# Reading a binding site on an Hsp20/alpha-crystallin protein

## The target and its site

The target is an Hsp20/alpha-crystallin family protein from a Calditrichota bacterium, possibly one domain of it. Proteins of this family are small heat shock chaperones.

Target sequence: MTDPKHHSLKPATSTSLQLISPVRADLLPRPRYYLVPEVEIIATAQEILLIIDMPGVPDEWLDVVLDRDQLTVEGIVRMPAEIAANERHFFAFRRQFRIEESIDRRKVSGSFRDGELRIHLPRQDGAKPVKIRIK

The binder is an antibody Fv, a paired VH and VL, numbered here sequentially along each chain.

Starting Fv: VH: DVQLKQSGPGLVQPSQSLSITCTVSGFLLTNQKIHWVRQSPGKGLEWLGVIRFDGKTKYNAAFISRLTISKDNSKSQVFFKMNSLQANDTGIYYCGRILILSKNDYWGQGTSVTVSS VL: DIQMTQTTSSLSASLGDRVTISCRASQDEVILLNWYQQKPDGTVKLLIYYTGLLGSGVPSRFSGSGSGTDYSLTISNLEQEDIATYFCQQLYSYPFTFGGGTKLEIK

The predicted pose of the binder on its target:
């Protein structure tokens, strides 16, 4: 074994999240101001798990799209009142991933709760071996 | 190329159920949301509901008691079922991929539904 | 529910004209608002999203604007292919309601 614990890929170092501040809010074009969400990537022999942190995104404003091999995640949030002069300003979390050919895209699943998006990307190698149990 | 193709009966007796199948191609349904919209002479365009990437559904409150949306990801199909149809349910029913901050959306060709009295 | 009102149900204009179609929301600062073109054959196309951003492949003679409760779609240099019905839709909260539509005809 090359790694001491298991065959998973190390979680990717998250890209820095740019915060929108009141002083710089007018430098971001409406409606194109985006933040890159923090992402943890956990790879095992069975799957790749994406854990994407998008605090404040409501269910209505989350879009997840997989077109061919490109996974796009986008979540909209209303700007906090302390930063915006009024509540009409929005920002969006957006992140894109290229999905490996080894992923069984038909079995992709996910959940979203409390601003945390989890996406399960199972590998194609088919069903796990059936183990006949002997008592 | 992205397509949404609809199938289902066009003529329905009063009090019966409407079933429409939306078959998608050019993208994978497994992590995609699909909306349902109808167009009727009396009420114009109405949003009926959505099935989300995670399989959860949201329905327009006016239809929640008689509407079920479901999907089969392996067949790339979304199923629309509405019970207890009446004459004012006559119209064109659409499935669509509608994203909030996207320059693209995609609509099915529509299913013309007539509820005869 | 948020109501979307297009008070003008029908509009006639000449080729080359500039046309403005209005949409009013029952709630302030919706901003998550789309405009659609429905051709006579029933085909629906996204023209504008997020109040003012052009949809894919949409000619620059189309533009959208608005704030507060008042939103508009503008068509400059009207062409024959622009004969259609135009709808606004809010995407702020479920149900994602539509305006009643504005039918555009060429004189």
């Amino acid at each position: 074994m090359t790694d001491p614990k298991h065959h998973s890929l190390k979680p990717a170092t998250s890209t820095s999240l740019q915060l929108i501040s009141p002083v710089r809010a007018d430098l971001l074009p409406r409606p194109r101001y985006y933040l890159v969400p923090e992402v943890e990537i956990i790879a095992t022999a069975q799957e790749i798990l994406l854990i994407i942190d998008m605090p404040g995104v409501p269910d209505e404003w989350l879009d997840v799209v997989l077109d061919r091999d490109q996974l796009t995640v986008e979540g909209i949030v209303r700007m906090p009142a302390e930063i915006a002069a009024n509540e009409r300003h929005f920002f969006a979390f957006r992140r894109q991933f290229r999905i490996e050919e080894s992923i069984d895209r038909r079995k992709v699943s996910g959940s979203f709760r409390d601003g945390e998006l989890r996406i399960h990307l199972p590998r194609q190698d088919g069903a796990k071996p059936v183990k006949i149990r002997i008592k | 190329d992205v397509q949404l193709k609809q199938s289902g009966p066009g003529l329905v007796q009063p009090s019966q159920s409407l079933s429409i199948t939306c078959t998608v191609s050019g993208f994978l349904l497994t992590n995609q949301k699909i909306h349902w919209v109808r167009q009727s002479p009396g009420k114009g365009l109405e949003w009926l509901g959505v099935i989300r990437f995670d399989g959860k559904t949201k329905y327009n409150a006016a239809f929640i008691s008689r509407l079920t949306i479901s999907k089969d990801n392996s067949k790339s199909q979304v199923f629309f079922k509405m019970n207890s149809l009446q004459a004012n349910d006559t119209g064109i029913y659409y499935c669509g991929r509608i994203l909030i901050l996207s320059k693209n959306d995609y609509w099915g060709q529509g299913t013309s539904v007539t509820v005869s009295s | 529910d948020i109501q979307m009102t297009q008070t003008t149900s029908s509009l006639s204009a000449s080729l080359g004209d500039r046309v403005t179609i209005s949409c009013r929301a029952s709630q302030d600062e919706v901003i998550l608002l789309n405009w659609y073109q429905q051709k006579p054959d029933g085909t629906v196309k996204l023209l504008i999203y997020y109040t003012g951003l052009l949809g894919s492949g949409v000619p620059s003679r189309f533009s959208g604007s608005g704030s507060g409760t008042d939103y508009s779609l503008t068509i400059s240099n009207l062409e024959q292919e622009d004969i259609a019905t135009y709808f606004c839709q809010q995407l702020y909260s479920y149900p994602f309601t539509f305006g009643g539509g504005t039918k555009l005809e060429i004189k």

The site combines strands and loops. Target residues Leu62 to Leu66, Ile76 and Val108 to Ser111 offer a largely greasy surface, while Asp59, Glu60, Arg30, Arg78, Arg105 and Arg106 bring charge. Trp61 sits where the two antibody chains meet. In the starting model, VH covered the greasy strands and Asp59, and VL covered Trp61, Phe90 and Pro31. All structures and outcomes here are computed, not measured, so experiments could disagree.

## The greasy strands and the light-chain loops

The first design paired two VH edits, Asn31 to Pro in CDR-H1 and Phe53 to Arg in CDR-H2. Asn31 had touched target Leu66 and Val108; Phe53 had covered Leu62, Val64, Gly110, Ser111 and Leu117. Within the binder, the paired change was predicted to decrease affinity for the target by a large margin, so the start remained the best design so far. The model gave no trustworthy placement for either new residue. A charged Arg probably suits that greasy patch poorly, but the pair cannot be separated.

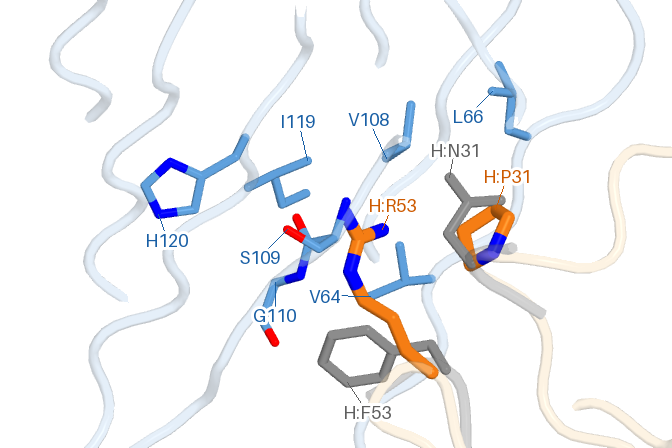
VH Phe53 to Arg and Asn31 to Pro, laid onto the earlier design's pose near target Val64, Leu66, Val108 and Gly110, with old side chains gray, new ones orange and target residues blue. In every panel, a dashed line is a polar contact in that particular model; some don't hold up in repeat predictions, and the text doesn't count them.

The next design changed VL Glu29 to Val in CDR-L1 and VL Leu91 to Ile in CDR-L3. Glu29 had only grazed target Phe90, and Leu91 had only grazed Trp61. What happened to predicted binding with this pair was a steep drop, and neither edit was kept. The new residues had no reliable modelled position, and such slight earlier contacts do not explain the size of the loss.

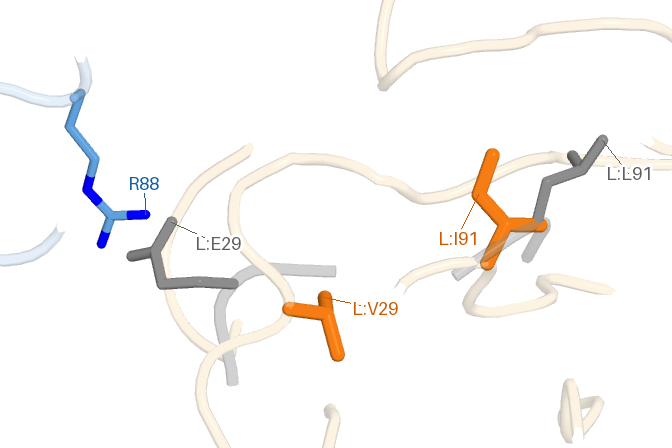
VL Glu29 to Val and Leu91 to Ile, shown with target Arg88.

Two more VL edits followed: Ile31 to Glu in CDR-L1, which had rested on target Phe90, and Leu53 to Asn in CDR-L2, which had held no steady contact. My guess, from the predictions, is that the pair strengthened binding, and it became the best design so far. Glu31 stayed against Phe90, while Asn53 met Pro29 and Arg30 and its side chain hydrogen-bonded to the backbone of Arg30. A polar side chain probably suits that exposed loop, though Glu31 may have contributed too.

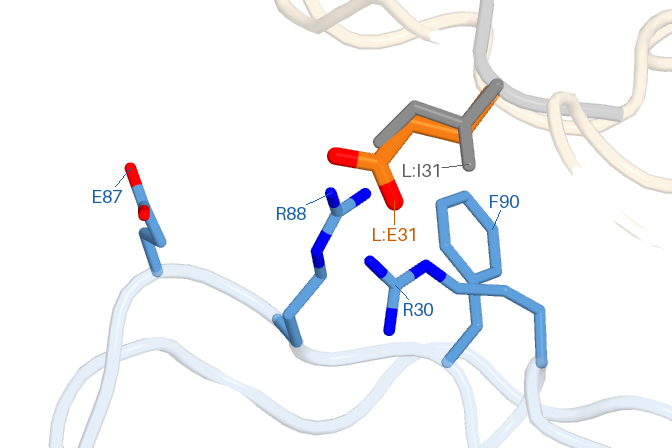
VL Ile31 to Glu beside target Arg30, Glu87, Arg88 and Phe90.

## Around Asp59, Trp61 and Arg30

The next design combined VH Arg52 to Lys in CDR-H2 with VH Ile100 to Pro in CDR-H3. Arg52 had formed a salt bridge with target Asp59; Ile100 had lain against Trp61 and Ile76, with a backbone hydrogen bond to Asp63. Flag on this pair: a large predicted affinity loss, so neither was carried forward. Lys52 kept its salt bridge, but Pro100 merely brushed Glu60. Losing the Ile100 contacts is the likelier cause.

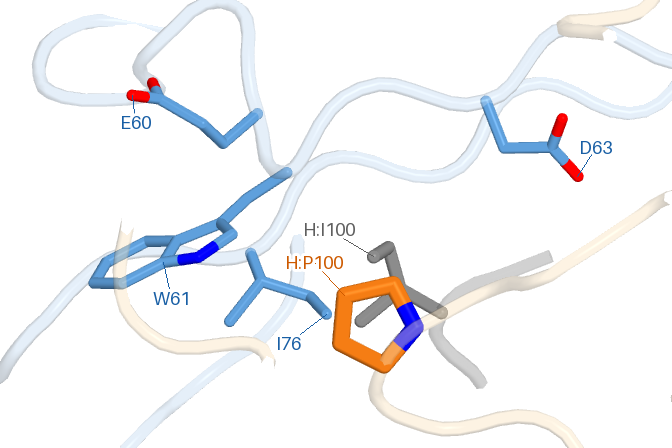
VH Ile100 to Pro with target Glu60, Trp61, Asp63 and Ile76.

Four edits then came together: VH Arg52 to Lys, VH Phe53 to Leu, VL Glu29 to Asp and VL Leu32 to Ile. Arg52 and Glu29 had formed salt bridges with target Asp59 and Arg78, Phe53 had covered Leu62, Val64, Gly110 and Leu117, and Leu32 had touched Trp61 and Ile76. Within the binder, this combined change was predicted to increase affinity for the target, and all four were kept. Lys52 and Asp29 preserved the salt bridges, Asp29 also reached Phe90 and His89, and Ile32 stayed on Trp61. Leu53 made only light contact. Retaining charge and greasiness where each was needed may have helped, but no single edit can be credited.

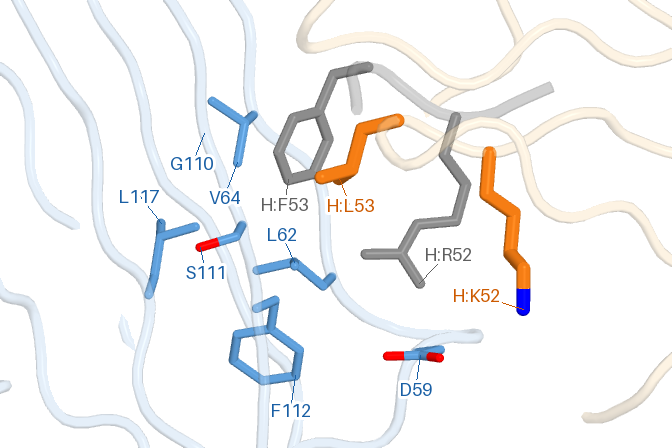
VH Phe53 to Leu and Arg52 to Lys near target Asp59, Leu62, Val64, Gly110 and Leu117.

The next design changed VH Leu28 to Ser in CDR-H1 and VL Asn53 to Leu. Leu28 had leaned on target Arg105, and the Asn53 side chain had hydrogen-bonded to the backbone of Arg30. What happened to predicted binding was that it went down, and the pair was set aside. Ser28 made only glancing contacts, and Leu53 met Pro29 without the hydrogen bond, which a leucine side chain cannot make. Either edit could be responsible.

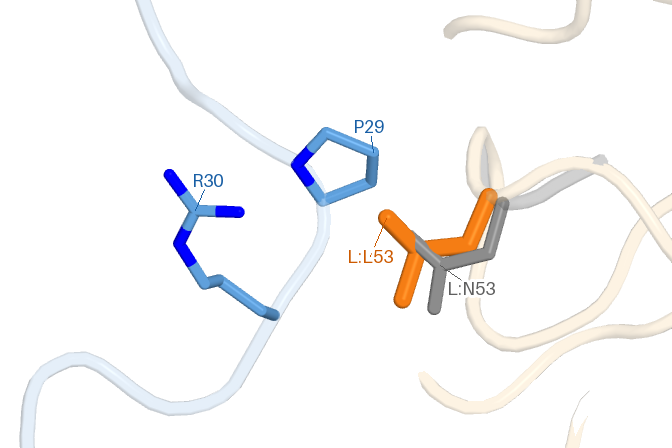
VL Asn53 to Leu at target Pro29 and Arg30, with the old binder laid onto the new pose.

## CDR-H3, Lys33 and the tyrosines

VH Lys33 to Leu in CDR-H1 was joined by VH Leu101 to Ile in CDR-H3. The Lys33 side chain had hydrogen-bonded to the backbone of target Asp59, Glu60 and Leu62; Leu101 had covered Leu28, Pro31, Glu74 and Ile76. My guess, again from the model, is that this pair weakened binding badly, and the best design so far stood. Ile101 kept most of its contacts and gained a backbone hydrogen bond to Asp63, whereas Leu33 only skimmed Leu62. The lost polar contacts of Lys33 are the more likely reason.

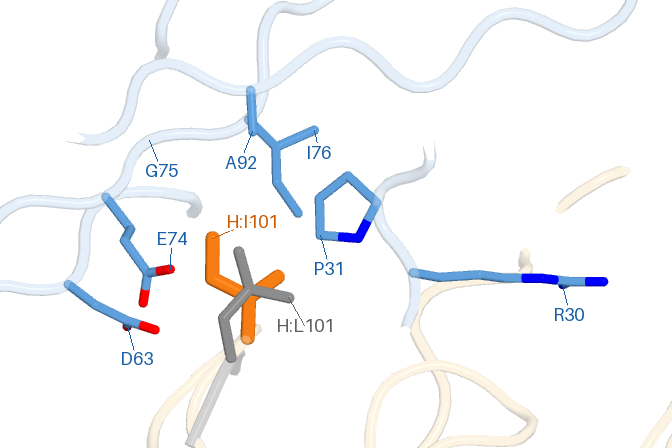
VH Leu101 to Ile among target Pro31, Asp63, Glu74 and Ile76.

Leu101 to Ile returned with three VL edits: Tyr50 to Gln, Asn53 to Ser and Tyr92 to His. Tyr50 had touched target Arg30, Pro31 and Ile76; Asn53 had kept its hydrogen bond to Arg30; Tyr92 had engaged Trp61, Phe90 and Arg78. Flag on this set: a possible no-op for predicted affinity, so it was not adopted. The modelled pose shifted. Gln50 made weak contacts and Ser53 none that lasted, but His92 held Trp61 and Arg78, and Ile101 bonded to Asp63 through its backbone. Gains and losses may have offset each other.

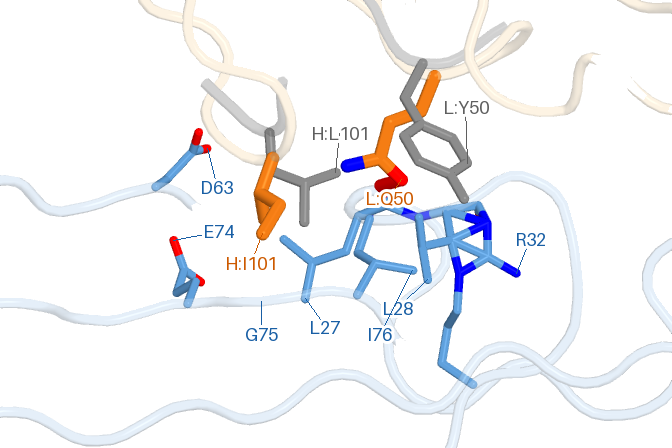
VH Leu101 to Ile and VL Tyr50 to Gln near target Asp63, Glu74, Gly75 and Ile76, with the old binder laid onto the new pose.

Another design changed VL Ile32 to Val, which had sat on target Trp61, and VL Asn53 to Gly, which had bonded to the backbone of Arg30. Within the binder, this change was predicted not to alter affinity appreciably, and the pair was not adopted. Val32 stayed on Trp61, as a similar greasy residue might, while Gly53 lost its steady contact.

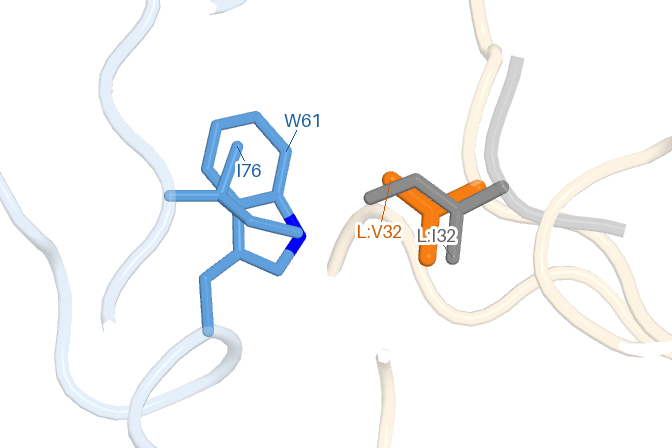
VL Ile32 to Val with target Trp61 and Ile76.

VH Ile100 to Asn was then tried with VL Tyr50 to Thr. Ile100 had touched target Trp61 and Ile76 and bonded to Asp63; Tyr50 had covered Arg30, Pro31 and Ile76. What happened to predicted binding was a large fall, and both edits were dropped. No dependable interface emerged. Both replacements were smaller or more polar at greasy contacts, a plausible but unseparated cause.

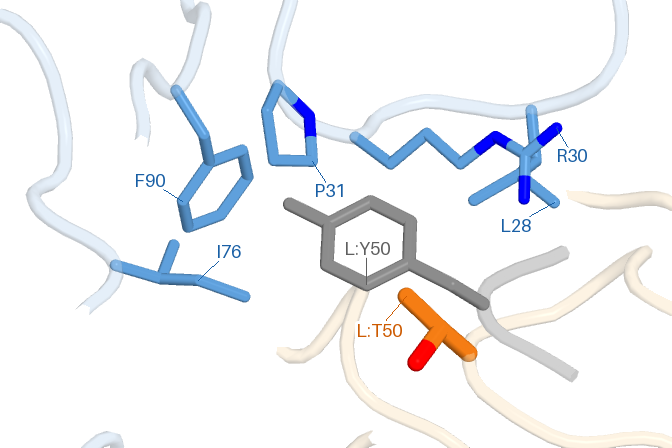
VL Tyr50 to Thr near target Arg30, Pro31, Ile76 and Phe90.

The next design carried VH Lys33 to Leu, VH Leu99 to Glu, VL Tyr92 to Asp and VL Tyr94 to Asn. Lys33 had bonded to the backbone of target Asp59, Glu60 and Leu62, Leu99 had covered Asp63 and Val65, Tyr92 had engaged Trp61, Phe90 and Arg78, and Tyr94 had touched Glu60. My guess is that the set severely weakened binding, as the model predicted, and it was rejected. The new residues could not be placed reliably. Added negative charge near acidic target residues may have hurt, but four edits leave the blame shared.

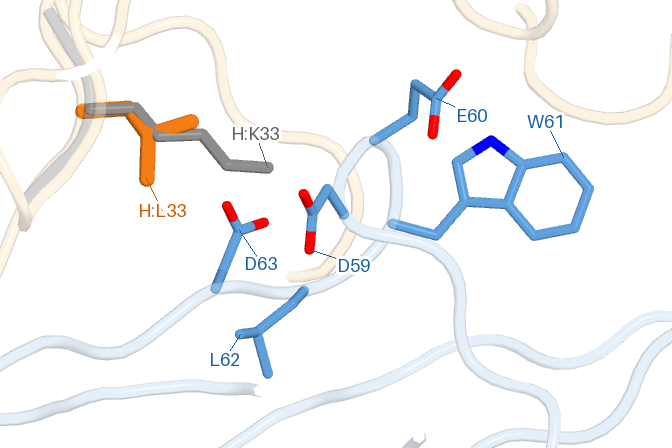
VH Lys33 to Leu near target Asp59, Glu60 and Leu62, laid onto the earlier design's pose.

## The arginine edge and the strands under CDR-H1

VH Leu28 to Arg was paired with VL Asp29 to Met. Leu28 had leaned on target Arg105, while Asp29 had formed a salt bridge with Arg78 and touched Phe90 and His89. Flag on this pair: a large predicted affinity loss, so the best design so far was unchanged. Arg28 reached Arg105 and Arg106, but Met29 found no steady partner. Like charges at one end and a lost salt bridge at the other are both plausible causes.

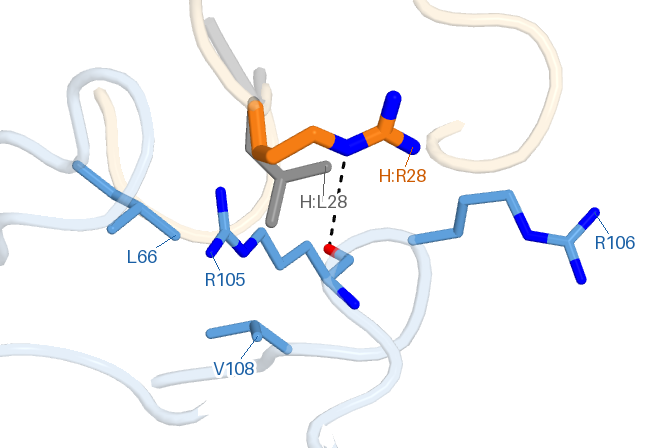
VH Leu28 to Arg beside target Leu66, Arg105, Arg106 and Val108.

VH Asn31 to Ile came with VL Gly52 to Leu in CDR-L2. Asn31 had touched target Val64 and hydrogen-bonded through its side chain to the backbone of Gly110; Gly52 had no steady contact. Within the binder, this change was predicted to increase affinity for the target by a large margin, and both edits were kept. Ile31 spread over Val64, Leu66, Val108 and Ser109, and Leu52 reached Pro29 and Arg30. More greasy contact probably helped, though the two shares are unknown.

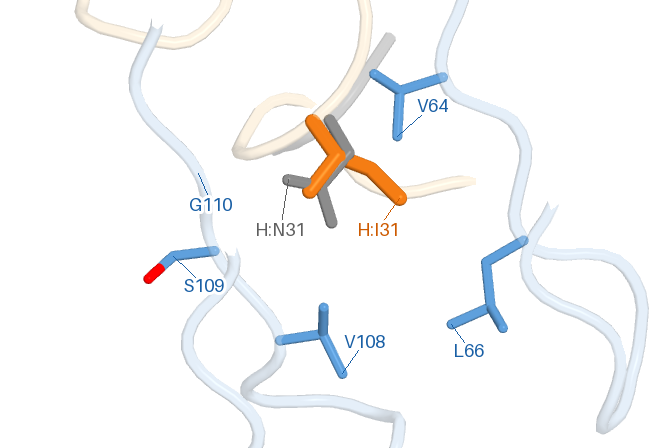
VH Asn31 to Ile against target Val64, Leu66, Val108, Ser109 and Gly110.

Finally, VL Asp29 was changed to Trp and VL Leu91 to Phe. Asp29 had paired with target Arg78, and Leu91 had made a backbone hydrogen bond to Trp61. What happened to predicted binding was that it stayed about put, so the edits were not adopted. Trp29 lost the salt bridge but touched Glu87, Arg88 and His89, and Phe91 kept its backbone bond. The new contacts may have compensated.

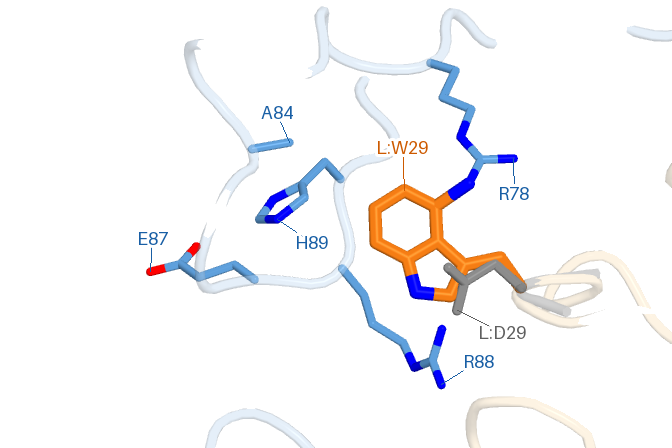
VL Asp29 to Trp near target Arg78, Glu87, Arg88 and His89.

## The complex as it ended

The overall best was the design carrying Ile31 in VH and Leu52 in VL, along with the edits kept earlier. It was predicted to bind far better than the start.

Final Fv: VH: DVQLKQSGPGLVQPSQSLSITCTVSGFLLTIQKIHWVRQSPGKGLEWLGVIKLDGKTKYNAAFISRLTISKDNSKSQVFFKMNSLQANDTGIYYCGRILILSKNDYWGQGTSVTVSS VL: DIQMTQTTSSLSASLGDRVTISCRASQDDVEILNWYQQKPDGTVKLLIYYTLNLGSGVPSRFSGSGSGTDYSLTISNLEQEDIATYFCQQLYSYPFTFGGGTKLEIK

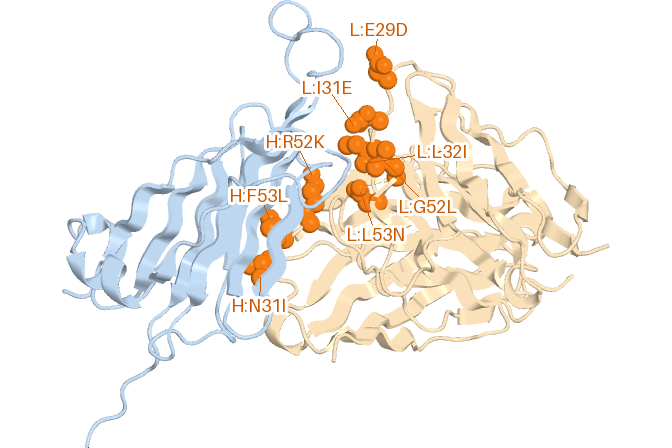
The whole final complex, target pale blue and binder pale orange, with side chains that differ from the start as orange spheres.

## What this target wants from a binder

The predictions favor a greasy VH surface over the target's strands. Position 31 did best as Ile, alongside Leu52 in VL, and position 53 worked as Phe or Leu. Ile100 looks important, since Pro and Asn both appeared in large predicted losses, though never alone. Position 101 seems to tolerate Leu or Ile.

Charge matters at the edges. Lys or Arg at VH 52 can pair with Asp59, and Lys33 is worth keeping, because both sets containing Leu there fared far worse. Leu28 is the safer choice beside Arg105 and Arg106. In VL, Glu31 can pair with Arg30 and Asp29 with Arg78, although Trp29 was tolerated with Phe91.

For VL, a greasy residue at 32 suits Trp61, and an aromatic one at 92 suits Trp61 and Arg78. Tyr50 is a sensible default, though Gln was tolerated in one set. Asn53 appeared in a gain, yet Ser and Gly passed in sets that ranked about even, so its hydrogen bond looks helpful rather than essential.

The predictions advise against Pro or polar residues at VH 100, and caution against acidic residues near Asp63. Most edits travelled in company, so these lessons are leads to test singly.